The target was the acetyltransferase (GNAT) domain-containing protein from Atopomonas hussainii.

Target sequence: MDLRPLTPANLPAAKALLASAFAADPTHRWLLQAERPGYAQRLNAYLHAYLTYHQSAGLPTLALFSGEDLLAAAWVTPAGYQPEPQAWQALGAEIAERCGGDVLPRLAQLFAFAEQAPHANDYSCLEFIAVSPAAQGQGLGQQLLKVVQQNTPNGLQLMTGNPRAAAFYQRQGFVSWASCKTAEVTQVGFLRG

Starting minibinder sequence: NRRFTLYRYMFQILKDSLEKAIDKFKESKDEDVLKRIIDLAETLIEMVKVLEDIKKGNFEIIR

Predicted starting complex, target first:
Amino acid sequence: MDLRPLTPANLPAAKALLASAFAADPTHRWLLQAERPGYAQRLNAYLHAYLTYHQSAGLPTLALFSGEDLLAAAWVTPAGYQPEPQAWQALGAEIAERCGGDVLPRLAQLFAFAEQAPHANDYSCLEFIAVSPAAQGQGLGQQLLKVVQQNTPNGLQLMTGNPRAAAFYQRQGFVSWASCKTAEVTQVGFLRG
Amino acid sequence: NRRFTLYRYMFQILKDSLEKAIDKFKESKDEDVLKRIIDLAETLIEMVKVLEDIKKGNFEIIR
């Protein structure tokens, strides 16, 4: 297995990995109104927009490969990162256009919660992490998260609305700092120094 | 102050979309454009309510 950053050529595989992982994810289902037709299309558009932004901004990634097969990947925003205003606005405009404008008030709620984190400005943020369904049960999520932690010595923080993911992070030594409800989804903020 | 900078971009995106839809309706008189105007207006109202909650500190945190 090879551990390396994603490249632009990996974008289709990375998008497929996350779309699979987030198909049942409570936060993304709420964010993108999964009760309405077209959730899979809006999820793919949302992920495409963010992954393209993350790559264009030069933000770190880490992935596990078996040959050409992408098995797991993580997306990180380094501590102290300041989005370039025009690129950030363009990302929001693309999301609103392709996913519907009502995604923006929902994102604002998530950002407002994230801003209250004790280390909002001085820890790195784990934006996404996923393991391929075919590769699950082999500790790859734990292995990948361990290397991400080694690469984020200032501390690592994240948020999840998925109770199974929350249990995983607790077992990995993350401590919850708070929770809040966004509709029927409980968002939990986690940190580890 | 910092938290309102990010939300201003989101509000501006919705406002610009509504203005474009209004301009399109002036030209076409298309009923589908009216439905879009209604959807955008409802979304802007929701955004204002979220911004008010953020400003008042009504975003409950449970420990």
């Amino acid at each position: 297995m090879d551990l390396r950053p994603l490249t632009p050529a990996n974008l289709p595989a990375a998008k497929a990995l996350l779309a699979s992982a987030f198909a049942a994810d409570p936060t993304h289902r709420w964010l993108l109104q999964a009760e309405r037709p077209g959730y899979a299309q809006r999820l793919n558009a949302y992920l495409h927009a963010y992954l393209t932004y993350h790559q264009s901004a030069g933000l770190p990634t880490l992935a596990l490969f078996s040959g050409e097969d992408l098995l797991a990947a993580a997306w990180v925003t380094p501590a102290g990162y300041q989005p370039e205003p025009q690129a950030w606005q363009a990302l929001g405009a693309e999301i609103a256009e392709r996913c519907g404008g009502d995604v923006l008030p929902r994102l604002a709620q998530l950002f407002a919660f994230a801003e209250q984190a004790p280390h909002a400005n001085d820890y790195s943020c784990l934006e996404f992490i996923a393991v391929s369904p075919a590769a699950q049960g082999q500790g790859l999520g734990q292995q990948l998260l361990k290397v991400v932690q080694q690469n984020t010595p200032n501390g690592l923080q994240l948020m999840t609305g998925n109770p199974r993911a929350a249990a995983f992070y607790q077992r990995q030594g993350f401590v919850s700092w708070a929770s809040c409800k966004t509709a029927e989804v409980t968002q939990v903020g986690f940190l580890r120094g | 102050n910092r938290r309102f900078t990010l939300y201003r971009y989101m509000f501006q995106i919705l406002k610009d979309s509504l203005e474009k839809a209004i301009d399109k309706f002036k030209e076409s008189k298309d009923e589908d454009v009216l439905k879009r105007i209604i959807d955008l207006a409802e979304t802007l109202i929701e955004m204002v309510k979220v911004l008010e909650d953020i400003k008042k500190g009504n975003f409950e945190i449970i420990r």

All structures and outcomes here were computed, not measured, with each change in binding reflecting a model's prediction for that mutant's interface.

The first mutant combined E60K and I62E in the binder's C-terminal loop. E60 had grazed target S179 and C180, and I62 had formed a backbone-to-backbone hydrogen bond with S179. The calculation favored the pair, which became the running best. E62 kept the hydrogen bond, K60 brushed C180, and binder R3 gained a salt bridge to target E115. The local contacts changed too little to explain the gain.

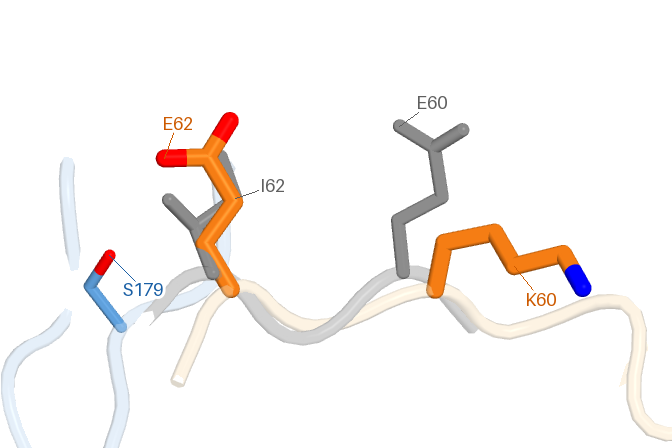
Binder I62E and E60K are shown with target S179, with old side chains in gray, new ones in orange and target residues in blue. Each close-up shows one of several predicted models, with close polar atoms joined by dashes; the description keeps to bonds found in a majority of the models.

R3K in the binder's first helix was next combined with I61Y, E62M and R63F in the loop. On the target, R3 had paired with E115, I61 had rested against F113, Q116 and A178, E62 had bonded to S179, and R63 had skimmed Q116, W177 and A178. This mutant ranked far lower than the running best and was discarded. The model could not place it reliably. Three adjacent bulky, largely nonpolar replacements may have unsettled the loop, but no single cause could be identified.

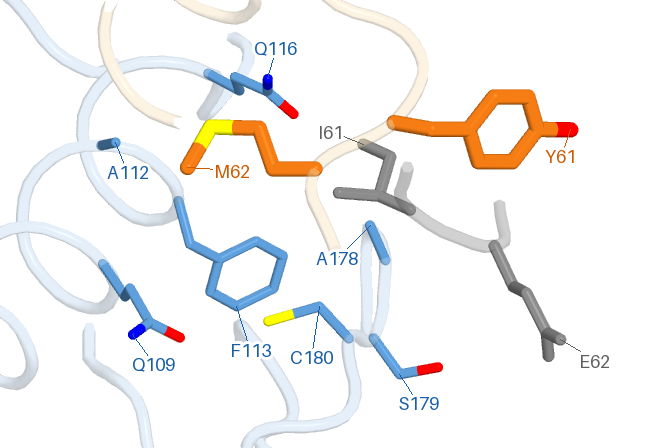
Binder I61Y and E62M are shown with target Q109, A112, F113, Q116 and A178 to C180.

Two charge reversals, R3E and E62R, altered the binder residues that formed the salt bridge to target E115 and the backbone bond to target S179. The ranking was essentially unchanged, and the running best stood. E3 now lay near the like charge of E115, R62 preserved the backbone bond, and binder R63 gained a hydrogen bond to the backbone of target W177. Either the salt bridge was worth little or the new bond offset its loss.

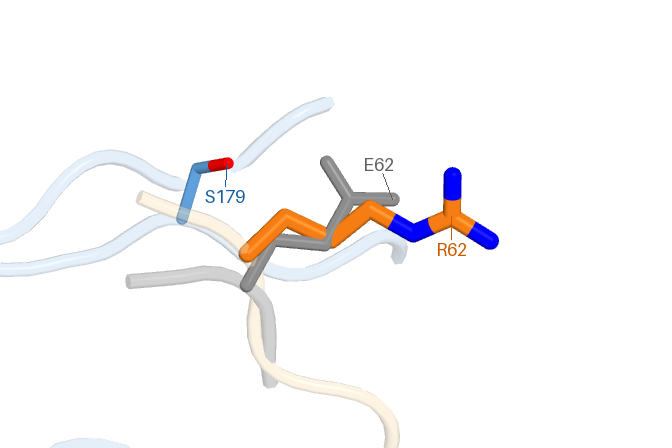
Binder E62R is shown with target S179.

Y9Q replaced a first-helix tyrosine that had leaned on target Q89, and K29G replaced a binder loop residue with no lasting target contact. The mutant ranked higher, and both substitutions were carried forward. Q9 stayed against Q89 and added a hydrogen bond to the backbone of target P85, while G29 remained out of contact. The flexible amide of glutamine plausibly suited this polar edge, although an indirect effect of the glycine could not be excluded.

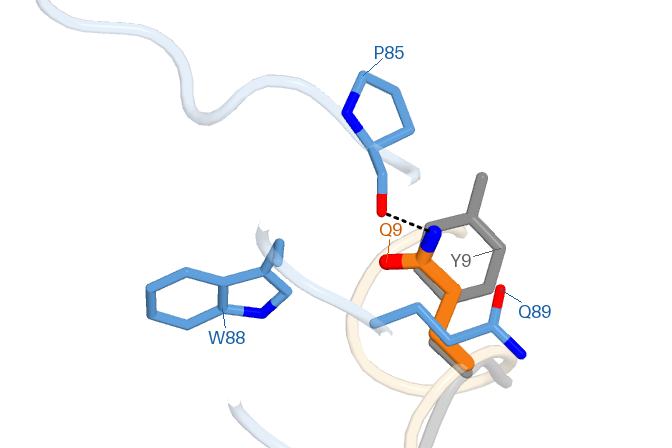
Binder Y9Q is shown with target P85, W88 and Q89.

S17M changed a serine in the first helix that had made no consistent contact with the target. It was favored by the calculation and joined the running best. M17 reached target A96. Because this substitution was made alone, the gain belonged to it, probably because the longer nonpolar side chain covered a small hydrophobic surface that serine could not reach.

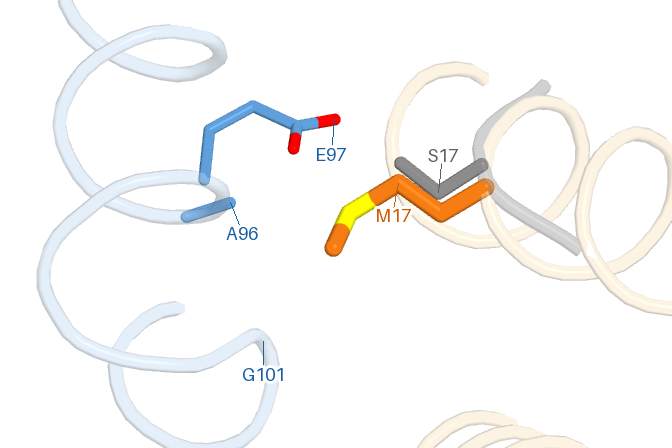
Binder S17M is shown with target A96, E97 and G101.

The next mutant carried Q9T and I54F. Binder Q9 had contacted target Q89 and the backbone of P85, while I54, in the second helix, had sat against target A112. The calculation strongly disfavored the pair, and it was dropped. T9 still touched Q89 but lost the hydrogen bond, and F54 spread across A108 and A112. The lost bond, the poorer helix-forming tendency of threonine or crowding by the ring could each have contributed.

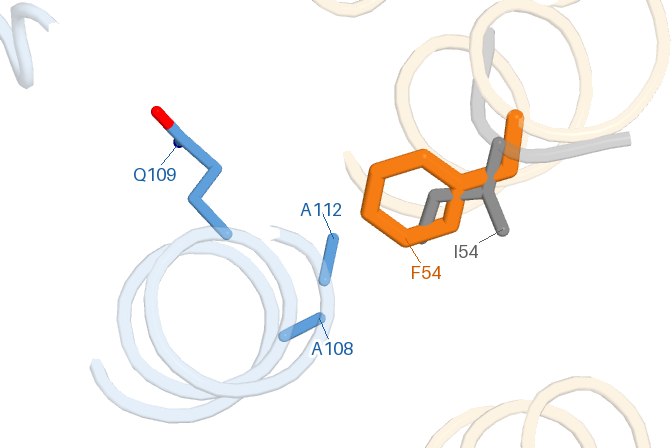
Binder I54F is shown with target A108, Q109 and A112.

I13L, L14M, R36H and E62Y were then introduced together. Binder I13 had nestled among target Q89, G92, A93 and L104, and L14 had covered G101 and L104. Binder R36 had only grazed target E97, and E62 had bonded to S179. The result ranked far below the running best and was not kept. No dependable binding arrangement emerged. Even conservative changes at 13 and 14 may have spoiled a close fit around L104, though the other two substitutions could also have been responsible.

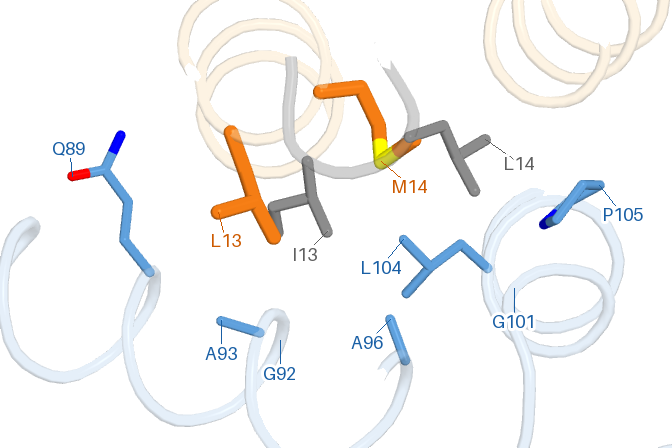
Binder I13L and L14M are shown with target Q89, G92, A93, A96, G101, L104 and P105.

R2H and F59N lay near opposite ends of the binder. R2 had rested against target Q82 and hydrogen-bonded to it, and F59 had covered target Q109, A112, F113 and C180. This mutant was heavily disfavored, leaving the running best in place. Its position on the target was uncertain. A small polar asparagine would be a poor substitute for a ring on that largely nonpolar patch, but its effect was not separated from that of R2H.

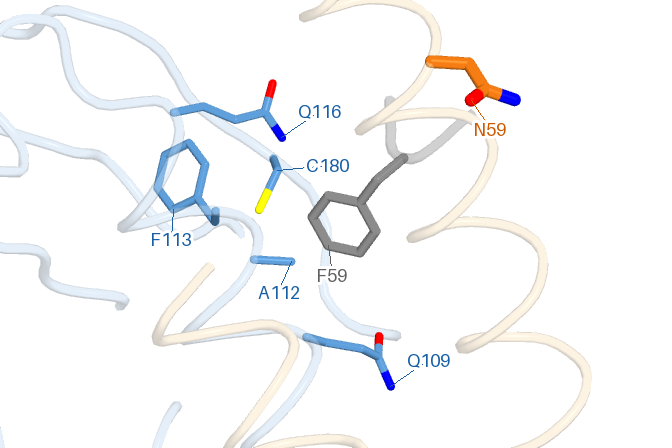
Binder F59N is shown with target Q109, A112, F113, Q116 and C180, with the mutant laid onto the earlier design's pose.

I54Y and F59L changed two binder residues that both touched target A112, with F59 also reaching Q109, F113 and C180. The pair ranked lower and was set aside. Y54 remained against A112, but L59 retained only a glancing contact there, and binder Y7 lost its hydrogen bond to the A112 backbone. Leucine appeared too small to span the patch, and a ring at 54 may again have crowded its neighbors.

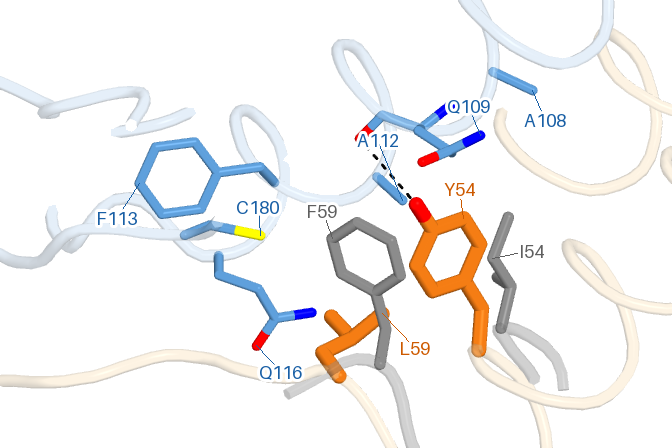
Binder F59L and I54Y are shown with target A108, Q109, A112, F113, Q116 and C180.

Another mutant combined L14F, R36H, T43I and E62A. On the target, L14 had met G101 and L104, R36 had brushed E97, T43 in the second helix had met D102 and P105, and E62 had bonded to S179. Its rank fell steeply, so none of the substitutions was retained. The model found no trustworthy placement. Larger side chains at 14 and 43 may have obstructed the close approach to target G101 through P105, although four simultaneous changes left the cause open.

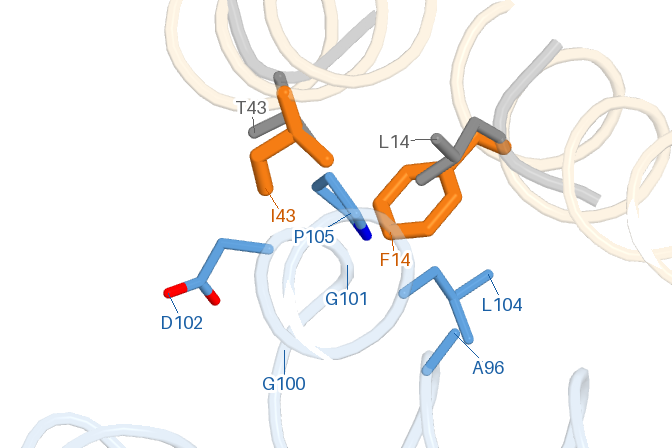
Binder L14F and T43I are shown with target A96, G100, G101, D102, L104 and P105, with the mutant laid onto the earlier design's pose.

R36T and E62D shortened the binder residues that had lightly touched target E97 and bonded to target S179. The calculation showed no clear preference, and the running best was retained. T36 had no persistent target contact, while D62 maintained the backbone bond. The arginine thus seemed dispensable in this design, and the bond to S179 again survived a change of side chain, as expected for a main-chain interaction.

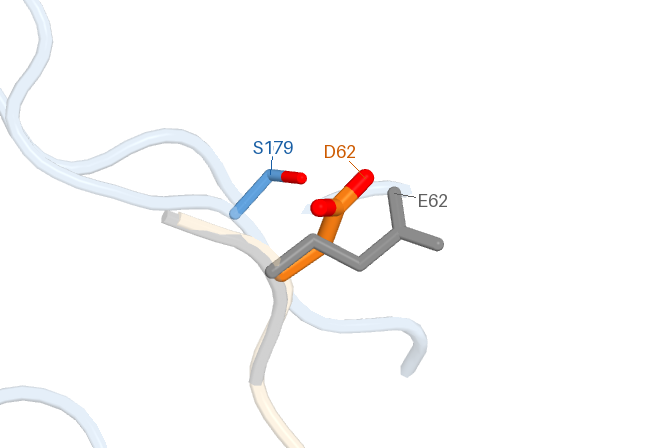
Binder E62D is shown with target S179.

R3W and T5L both fell early in the first helix, where R3 had lain against target E115 and T5 had made no regular target contact. This mutant ranked higher and became the running best. W3 contacted target F111, A114 and E115, whereas L5 stayed clear of the target. The broad indole ring probably buried nonpolar surface that arginine had left uncovered, though leucine may also have helped by stabilizing the helix.

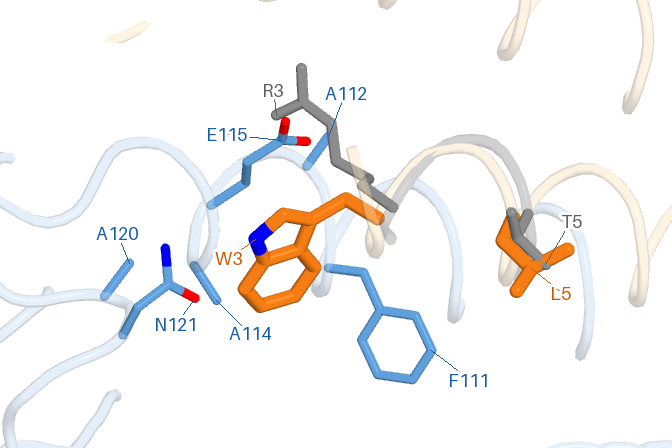
Binder R3W and T5L are shown with target F111, A112, A114, E115, A120 and N121.

R2S, L6R, F59Y and I61M were tested as a group. On the target, R2 had hydrogen-bonded to N121, L6 had rested on W88, F59 had covered Q109, A112, F113 and C180, and I61 had met F113 and Q116. The group was strongly disfavored and was not adopted. S2 only skimmed target Y81 and N121, while R6 touched W88 and F111 and formed a salt bridge to E127. Y59 kept only A112 and added a backbone hydrogen bond to Q116, and M61 kept only F113.

Elsewhere, binder W3 gained target A120 and C125, and L5 gained P83, but binder M10 lost A108, and both L14 and T43 lost G101. The binder seemed to have shifted, acquiring peripheral contacts at the expense of central packing.

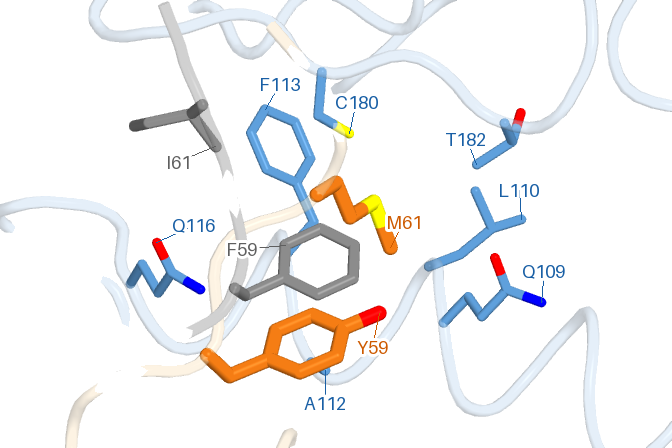
Binder I61M and F59Y are shown with target Q109, L110, A112, F113, Q116, C180 and T182, with the old binder laid onto the new pose.

The following mutant carried K15V, T43S, I54V and E62N. Binder K15 had no stable target contact, T43 had touched target G101, D102 and P105, I54 had met A112, and E62 had bonded to S179. The calculation favored this set, and all four substitutions entered the running best. S43 lay against G101 and hydrogen-bonded to the D102 backbone, V54 merely brushed A112, N62 kept its bond, and V15 remained out of contact. Binder R2 also gained a salt bridge to target E115, and V50 reached A108. Smaller residues at 43 and 54 may have let the second helix settle more snugly, but neither was tested alone.

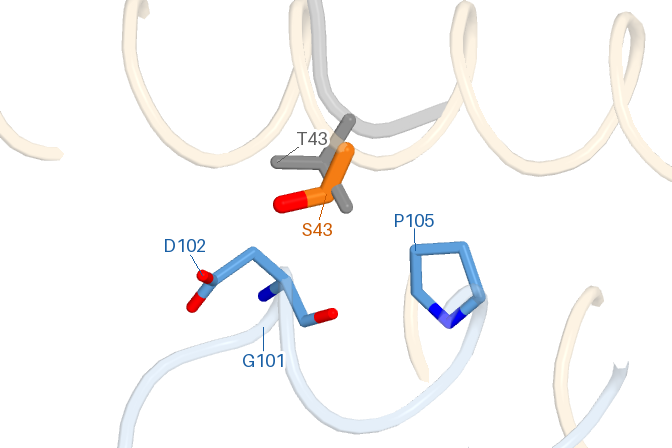
Binder T43S is shown with target G101, D102 and P105.

M10Y and I61F placed rings where binder M10 had contacted target L104, A108 and F111, and where I61 had contacted F113 and Q116. The mutant ranked about level with the running best, which was kept. Y10 exchanged A108 for L107 while holding the other two, and F61 added C180. Both sites appeared to have room for an aromatic residue, without a net benefit.

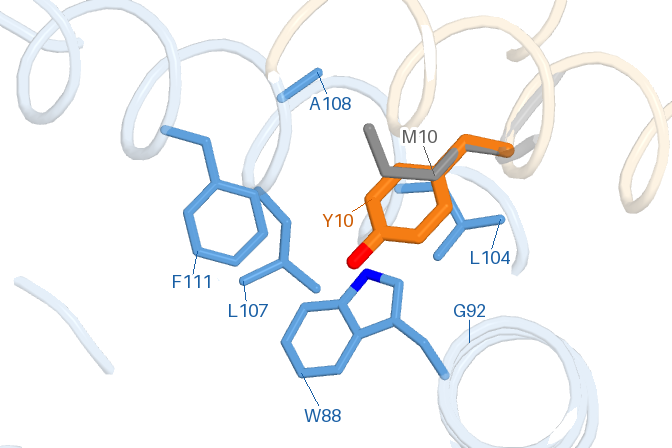
Binder M10Y is shown with target W88, G92, L104, L107, A108 and F111.

E46S and R63M removed two binder charges, one beside target P105 and the other in light contact with target W177 and A178. The calculation neither favored nor disfavored them appreciably, and they were not carried forward. S46 and M63 made the same contacts as their predecessors, suggesting that neither charge mattered much to the predicted binding.

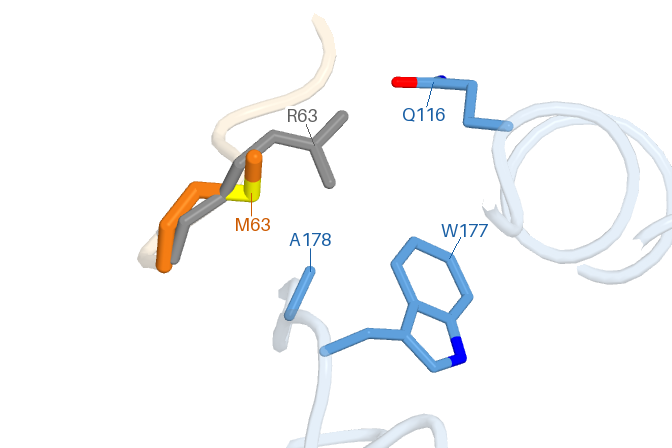
Binder R63M is shown with target Q116, W177 and A178.

I13W and S43H enlarged one residue in each helix. I13 had fitted among target Q89, G92, A93 and L104, and S43 had touched G101 and bonded to the D102 backbone. The mutant ranked much lower and was discarded. W13 gained a hydrogen bond to the Q89 backbone but lost A93, while H43 touched G101 and D102 without the serine's bond. Binder M47 gained target A108, but the salt bridges from binder R2 to target E115 and from binder R36 to target E97 disappeared. Bulky rings against glycine-bearing surfaces, which favor a close approach, probably disturbed the binder's seating.

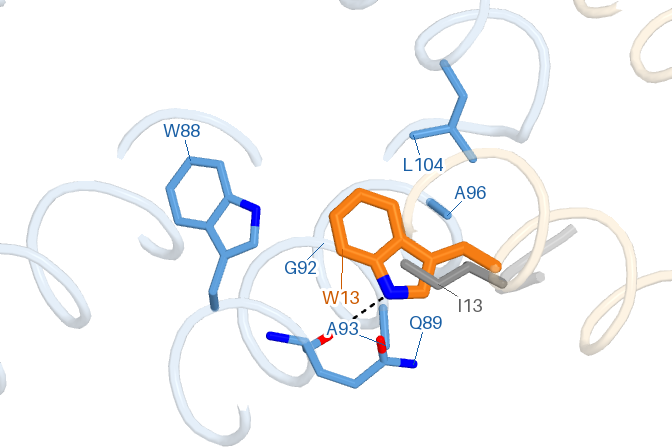
Binder I13W is shown with target W88, Q89, G92, A93, A96 and L104.

R2E reversed the charge of a binder residue that had formed a salt bridge to target E115 and a hydrogen bond to N121. The ranking hardly moved, and the running best stood. E2 instead lay against target Q82 and hydrogen-bonded to it. Binder W3 gained A114 and a hydrogen bond to N121, but lost A112 and its bond to the A108 backbone, while binder Y7 gained A108. This end of the helix apparently had alternative contacts of similar value.

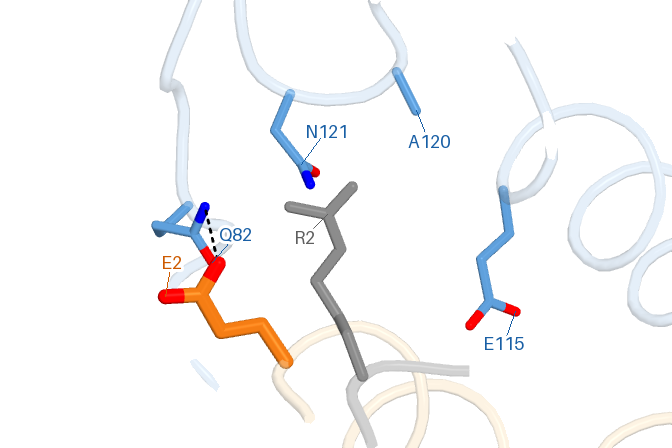
Binder R2E is shown with target Q82, E115, A120 and N121.

The best design overall was therefore the mutant that introduced K15V, T43S, I54V and E62N. It ranked far higher than the start, with a confidently predicted interface, and differed from it by R3W, T5L, Y9Q, K15V, S17M, K29G, T43S, I54V, E60K and I62N.

Final sequence: NRWFLLYRQMFQILVDMLEKAIDKFKESGDEDVLKRIIDLAESLIEMVKVLEDVKKGNFKINR

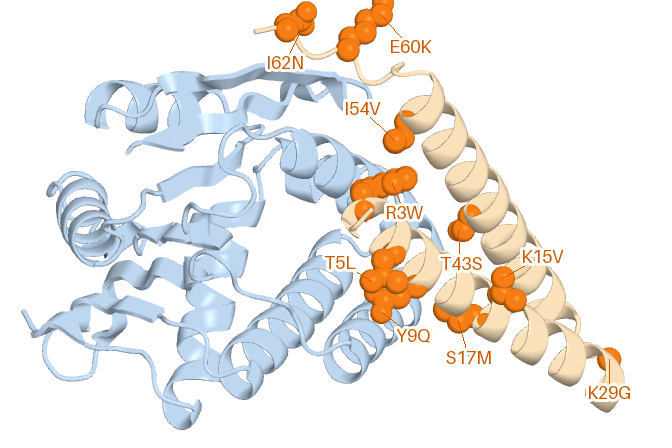
The final complex is shown with the target in pale blue, the binder in pale orange and the side chains that differ from the start as orange spheres.

Overall, the predictions favored a nonpolar face on the binder's first helix: W3 against target F111 and A112, L6 on W88, M10 across L104, A108 and F111, I13 and L14 around L104, and M17 on A96. Only S17M was shown to help on its own. On the second helix, they favored a small hydrogen-bonding serine at 43 beside target G101 and D102, M47 and V50 over P105, and a compact aliphatic residue at 54. In the loop, they favored keeping F59 by target Q109, a hydrophobic residue at 61 against F113 and Q116, and the backbone bond from 62 to S179. That bond persisted with varied polar side chains and with the original isoleucine.

Charges at binder positions 2, 36, 46 and 63 appeared to matter little. The changes to avoid were replacing I13, L14 or F59, adding bulk at 43, and placing rings at 54. Every mutant containing one of these was disfavored, although each also carried other substitutions.